The binder in this study covered a patch of short strands and connecting loops on an acyltransferase from Micrococcales. The surface mixed small polar side chains with valines and prolines, and it included several acidic residues. The binder was a nanobody, numbered here sequentially along its chain, as is the target, with no antibody numbering scheme. All structures and effects came from computer prediction, and none was confirmed by experiment.

Target sequence: MVLTVGDRSKIHQRVSFSHSDDRPITIGDGANFYRGTEMLGPVTIGNNVFINRDAYIRPNTSIGDGVRIGPFVRLISDTHEVGPPSRRAGKSRFDPIVIGAGTWIGASVTVLGGVTIGEGCIIAAGAMVTKDVPDNTLYGGVPARFIRDLPIDDRSGGSSRAASKEPADTAS

Starting nanobody: EVQLVESGGGLVQAGGSLRLSCAASGSTSRIFRIGWYRQAPGKQRVVVASIYPFNVIKYSNSVKGRFTISRDNAKNTVYLQMNSLKPEDTAVYYCWLRGYSGRDYWGQGTQVTVSS

Predicted starting complex, target first:
């Protein structure tokens, strides 16, 4: 039964891991997962990932370093092929989900299977993400749409460090 | 520590093909993302192709359909097959790896030059 949790990680009460030798869950260092969050392996999670309460994470999900996930987020990799009229939910499958490093997922966001959210993204609270999100972009809405590009420069090119400051509503 | 060594670069005419190889060696076994970046003269280093866990493969729009990334886990080697090469593909190509330690590892780069 393979569950690996890195050093200095804090896993709060009522966080549930469903794992096996064939469906491992691997979590890096410095994780902080709040109550009610559930995940079913296989799942791979990087370092310094924060997951607020009651997240639901389905198999074949990978989460990069420094990702922050708001409460009630749903990463739903599992789906069905479209079946006949008598039973529309046909053959089950898992379409992988990727959340790139540094991305901030707002409260109550749903991400569907097969979606890759890039690095350094922001997904506005309540969004339904059905398609890939490019690096360093803000998406929101149902279905989620592009809102704007986000700053990508830090101090190396004379840019401000505004990209390191999160919006005021990040206290989830 | 991880060491990355690229090979396979060179000069090729437009429309031609090259295959890049990246051999990885060293102590880390946990890899979150491995792939290829390139840096054209006077430009920033940008992603070309990546492999994520669960065999998720992504390409930049400029190379999609022309380049294929693959890996051979037994040899700890990642490949980039580059077909239908264009002059704008001229760059130094870097093998790149991000482990779960949050640390990036870069090869030294291999020059690809596409002449018209």

At the start, the binder's CDR1 placed F32 against target S62, I63 and G64. In CDR2, F54 lay across a target patch that included P42, T44, N60 and P96, while Y52, P53 and V56 rested near target S62 and V98. In CDR3, Y100 hydrogen-bonded to target T44. Binder R33 and R98 both formed salt bridges with target E119, and binder K58 formed one with target D132. Every swap below was made in the binder and judged against the baseline, meaning the best design up to that point.

With R33G in CDR1, predicted affinity for the target rose. The arginine's salt bridge to target E119 disappeared, and glycine made no steady contact. The binder shifted, however, so that its R98 also paired with target D135 and its K58 hydrogen-bonded to the backbone of target G114. Perhaps a second arginine at E119 had added little, and removing it let the binder settle better. This mutant became the baseline.

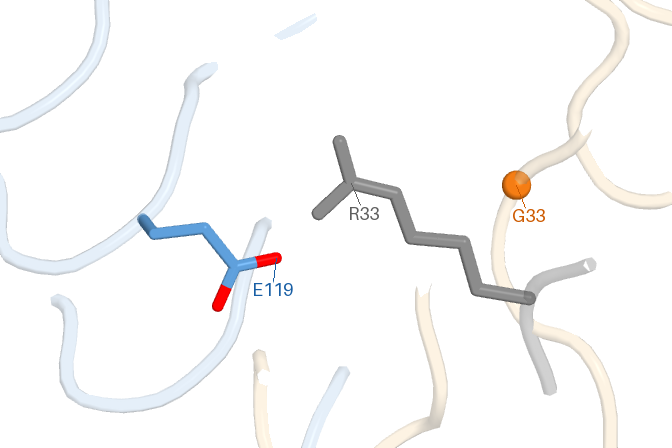
R33G beside target E119, with the old side chain in gray, the new one in orange and target residues in blue. Here and below, any dashes link polar atoms that lie close in one sampled model; a bond that most other predictions lack is treated as absent in the text.

K58T in CDR2 sent predicted binding below the baseline. Lysine had reached both target D132 and the G114 backbone, whereas threonine is short and uncharged. The binder adopted a different pose, with T58 against target P24, which suggested that the lysine had helped fix its orientation.

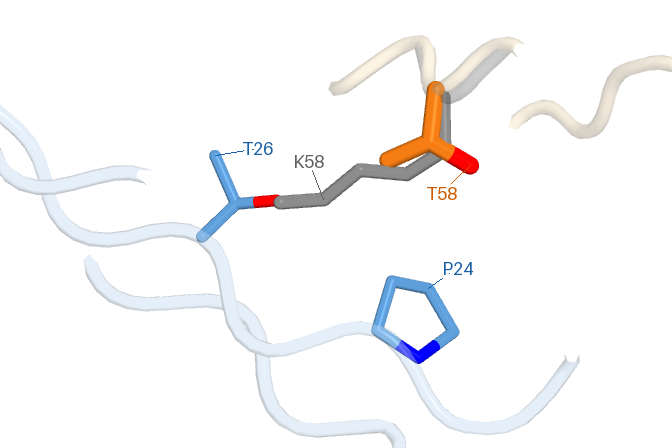
K58T with target P24 and T26, the old binder laid onto the new pose.

The complex bearing F54L and S101D was predicted to be looser than the baseline. In a different pose, binder L54 touched target P42 and F94 and left most of the patch that phenylalanine had covered. Binder position 101, in CDR3, only grazed the target before and after, though the new aspartate lay near target D65, where repulsion was possible. Neither swap could be blamed alone.

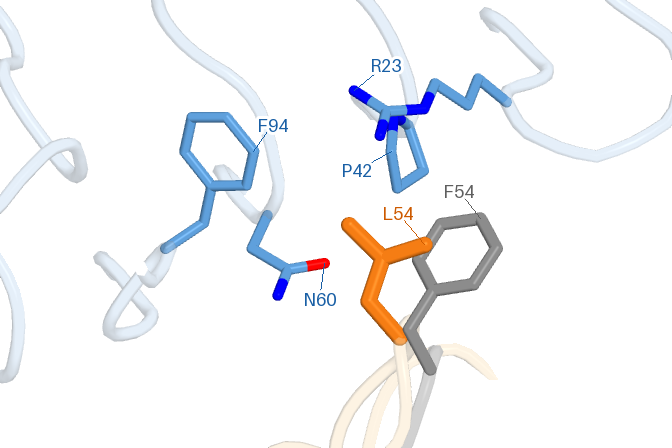
F54L with target R23, P42, N60 and F94, the old binder laid onto the new pose.

Swapped into the baseline together, F54N and K58T severely impaired predicted binding. No reliable pose emerged, so there were no new contacts to read. Because K58T alone had cost less, the small polar asparagine probably added to the damage by giving up phenylalanine's broad nonpolar contact with target P42, P96 and their neighbors.

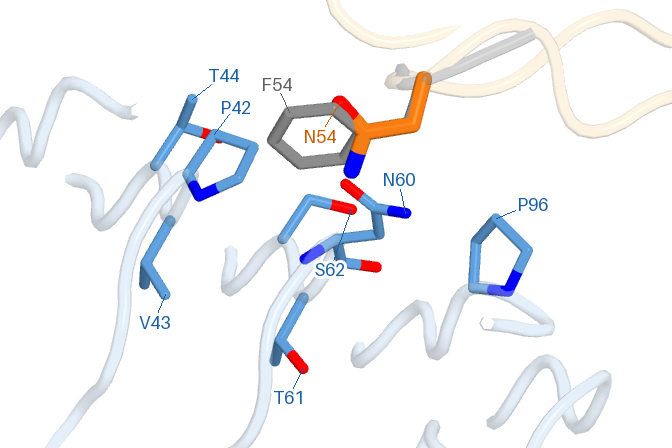
F54N laid onto the earlier pose, with target P42, V43, T44, N60, T61, S62 and P96.

In the mutant with F32V and Y100F, the binder's modelled hold was weaker. F32 had spanned target S62 to G64 and V98 to G100, but valine merely brushed target V98. Binder F100 still packed against the target and kept its backbone hydrogen bond to D65, yet it lacked the hydroxyl that had bonded to T44. Binder F54 also lost some packing as the pose shifted. Either swap might have caused the decline.

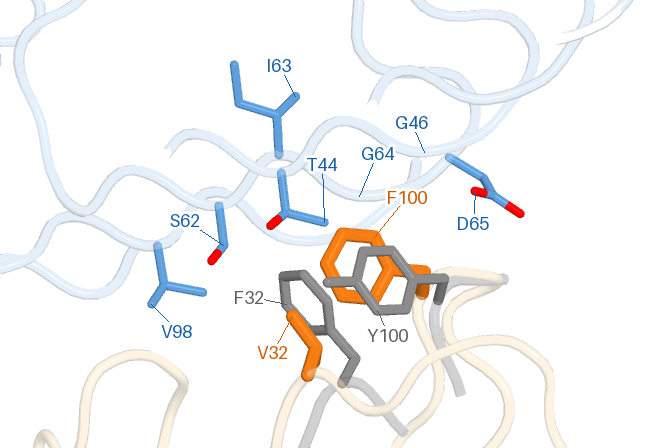
Y100F and F32V with target T44, G46, S62, I63, G64, D65 and V98.

F54M was expected to leave affinity about where it was. Methionine retained target P42, N60 and P96 while releasing the rest of the patch, and binder Y100 traded its hydrogen bond to target T44 for extra packing. An aromatic ring therefore seemed dispensable at 54 if a long, flexible hydrophobic side chain took its place. The baseline kept F54.

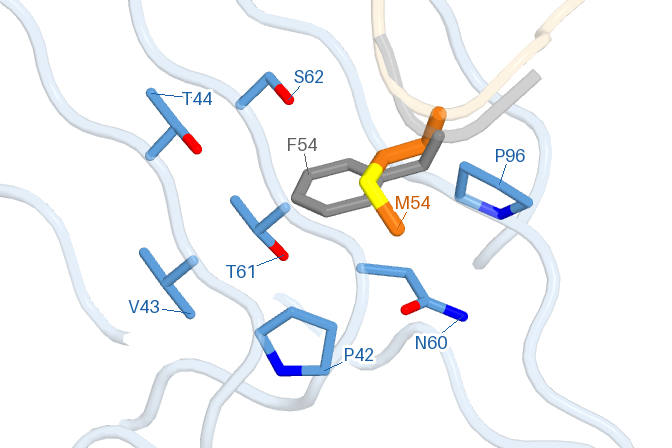
F54M with target P42, V43, T44, N60, T61, S62 and P96.

With Y100I, predicted affinity fell. Isoleucine sat against target G46 and G64 and preserved the backbone bond to D65, but it could not hydrogen-bond to T44, and binder F32, F54 and V56 each lost some packing. Target glycines leave backbone exposed, and a flat ring with a polar tip plausibly suited that surface better than a branched side chain.

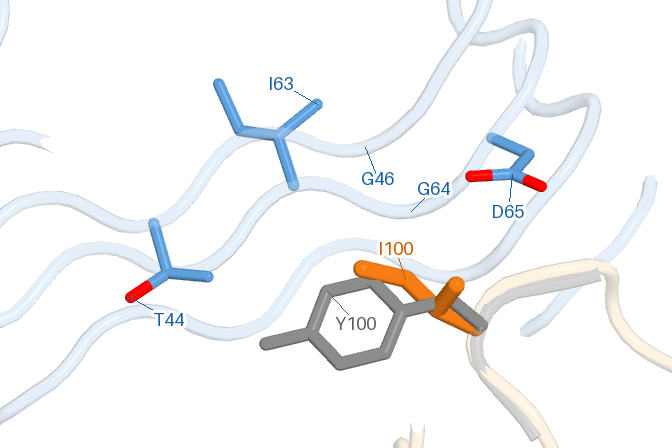
Y100I with target T44, G46, I63, G64 and D65.

P53Y with K58S put computed binding far below the baseline. Binder Y53 touched target V98 as well as the S62 that proline had contacted, but the overall pose was different. Binder S58 lost the links to target D132 and G114 and only skimmed V2 and P24. This echoed K58T, although replacing the rigid proline may also have contributed.

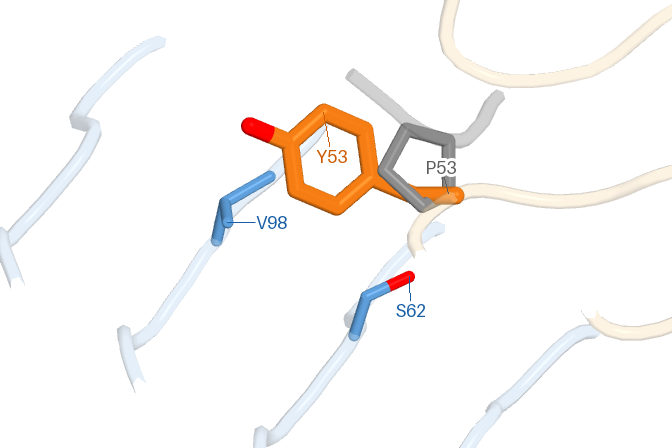
P53Y with target S62 and V98.

The complex carrying Y52V was likely looser than the baseline. Tyrosine had packed against target V98 and T116, and the shorter valine reached only V98. Elsewhere, binder P53 and Y100 gained contacts while F32 and F54 lost some. With changes in both directions, the contacts did not single out a cause.

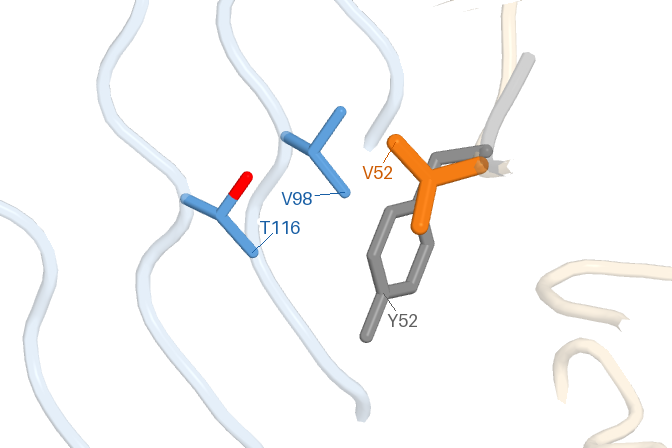
Y52V with target V98 and T116.

Introduced together, I34V and R98K boosted predicted binding. Binder position 34, in CDR1, had no lasting target contact with either side chain. In CDR3, K98 kept the salt bridge to target E119 but dropped the one to D135, and the shifted pose also cost binder K58 its bond to target G114. These losses did not explain the gain, but they suggested that E119 was the more important acidic partner. Both swaps entered the baseline.

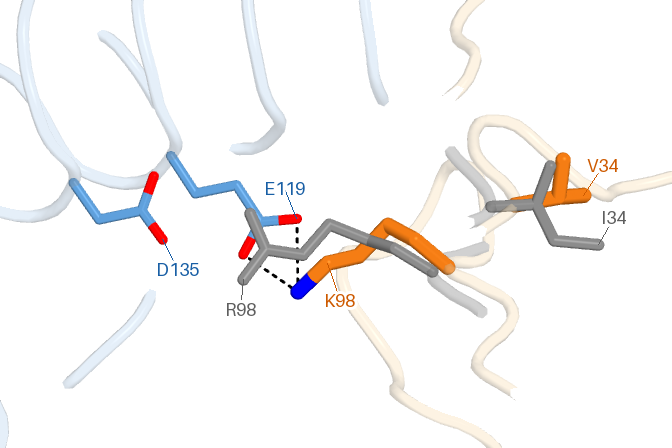
R98K and I34V with target E119 and D135.

In the mutant with Y52L and G99K, the modelled hold on the target was stronger. Binder L52 gave up tyrosine's packing on target V98 and lightly touched T116, while position 99 remained without a steady contact. Binder P53 now packed on target V98, and Y100 packed on T44 and hydrogen-bonded to S62, as F32 withdrew from S62 to G64. Y52V had produced similar gains and still fared worse, so those contacts were not a sufficient explanation. The added positive charge may have suited the acidic surroundings, but neither swap was tested alone. Both were carried forward.

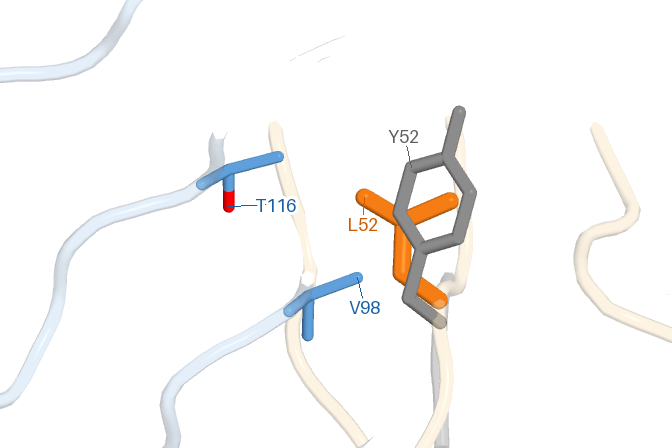
Y52L with target V98 and T116.

L52R with K98H was expected to lower affinity sharply. Binder R52, like leucine, made only glancing contact with target T116. Binder H98 still reached target E119, but through a hydrogen bond and packing in place of the salt bridge. Histidine is mostly uncharged at neutral pH, so the lost charge pairing was a plausible cause, though a cost from the arginine could not be excluded.

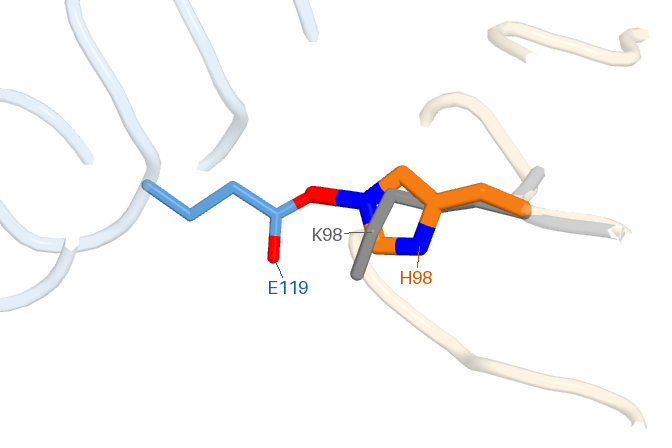
K98H with target E119.

With F32L and P53K, predicted affinity decreased. Binder L32 only brushed target S62 and V98, where phenylalanine had packed on V98. Binder K53 lay against target T44 and S62, losing proline's contact with V98 and forming no salt bridge. Both swaps thus loosened their packing on the same valine, and although binder L52 moved onto it, that apparently did not compensate.

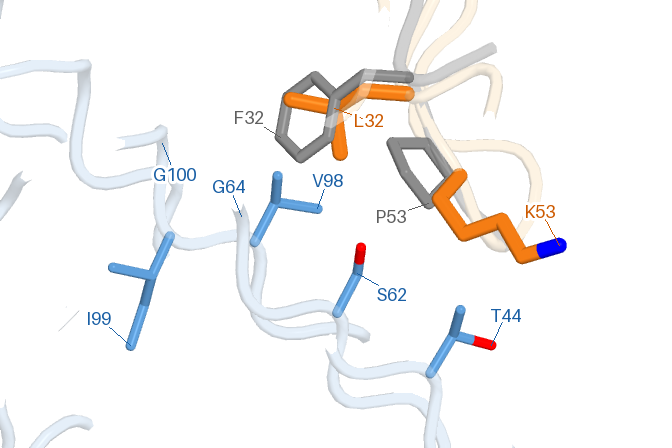
P53K and F32L with target T44, S62, G64, V98, I99 and G100.

K58I took predicted binding far below the baseline. Isoleucine could not replace the salt bridge to target D132, and no dependable pose was found. Threonine, serine and isoleucine at this position had each accompanied a changed or unresolved pose, supporting the inference that lysine's charge and reach anchored the binder.

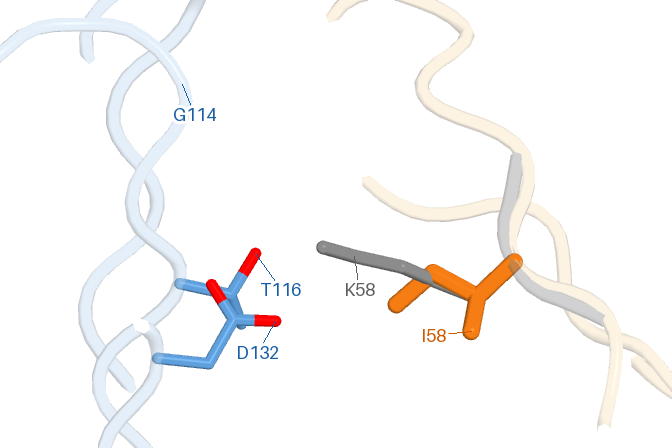
K58I laid onto the earlier pose, with target G114, T116 and D132.

The complex bearing P53Q was predicted to be looser than the baseline. Glutamine kept contact with target S62 and added a hydrogen bond to T44, but it lost V98. An extra hydrogen bond need not help, since polar groups must shed water to form one. Proline's compact shape and its restraint of CDR2 may have been worth more, consistent with the tyrosine and lysine mutants.

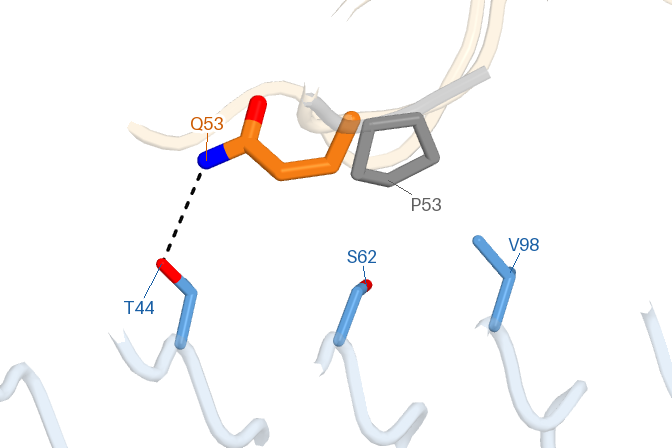
P53Q with target T44, S62 and V98.

The best design overall carried R33G, I34V, Y52L, R98K and G99K. It was predicted to bind far better than the starting nanobody, with a confidently modelled interface.

Final nanobody: EVQLVESGGGLVQAGGSLRLSCAASGSTSRIFGVGWYRQAPGKQRVVVASILPFNVIKYSNSVKGRFTISRDNAKNTVYLQMNSLKPEDTAVYYCWLKKYSGRDYWGQGTQVTVSS

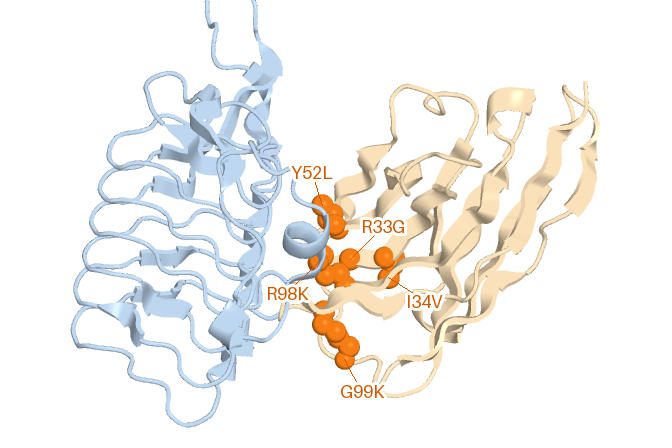
The whole final complex, with the target in pale blue, the binder in pale orange and side chains that differ from the start as orange spheres.

Taken together, the predictions favored a packed center held by well-placed positive charges: lysine at binder position 58 for target D132, and lysine or arginine at 98 for target E119. The center called for phenylalanine or methionine at 54 over target P42, N60 and P96, proline at 53 against target S62 and V98, and tyrosine at 100 near target T44 and S62. Phenylalanine at 32 also appeared worth keeping, although it was never changed alone. Glycine was preferred to arginine at 33, while V34, L52 and K99 were supported only as members of paired swaps.

The predictions argued against uncharged residues at 58, glutamine at 53, valine at 52 and isoleucine at 100. With less certainty, because they came in pairs, they also disfavored histidine at 98, a small polar residue at 54 and smaller side chains at 32.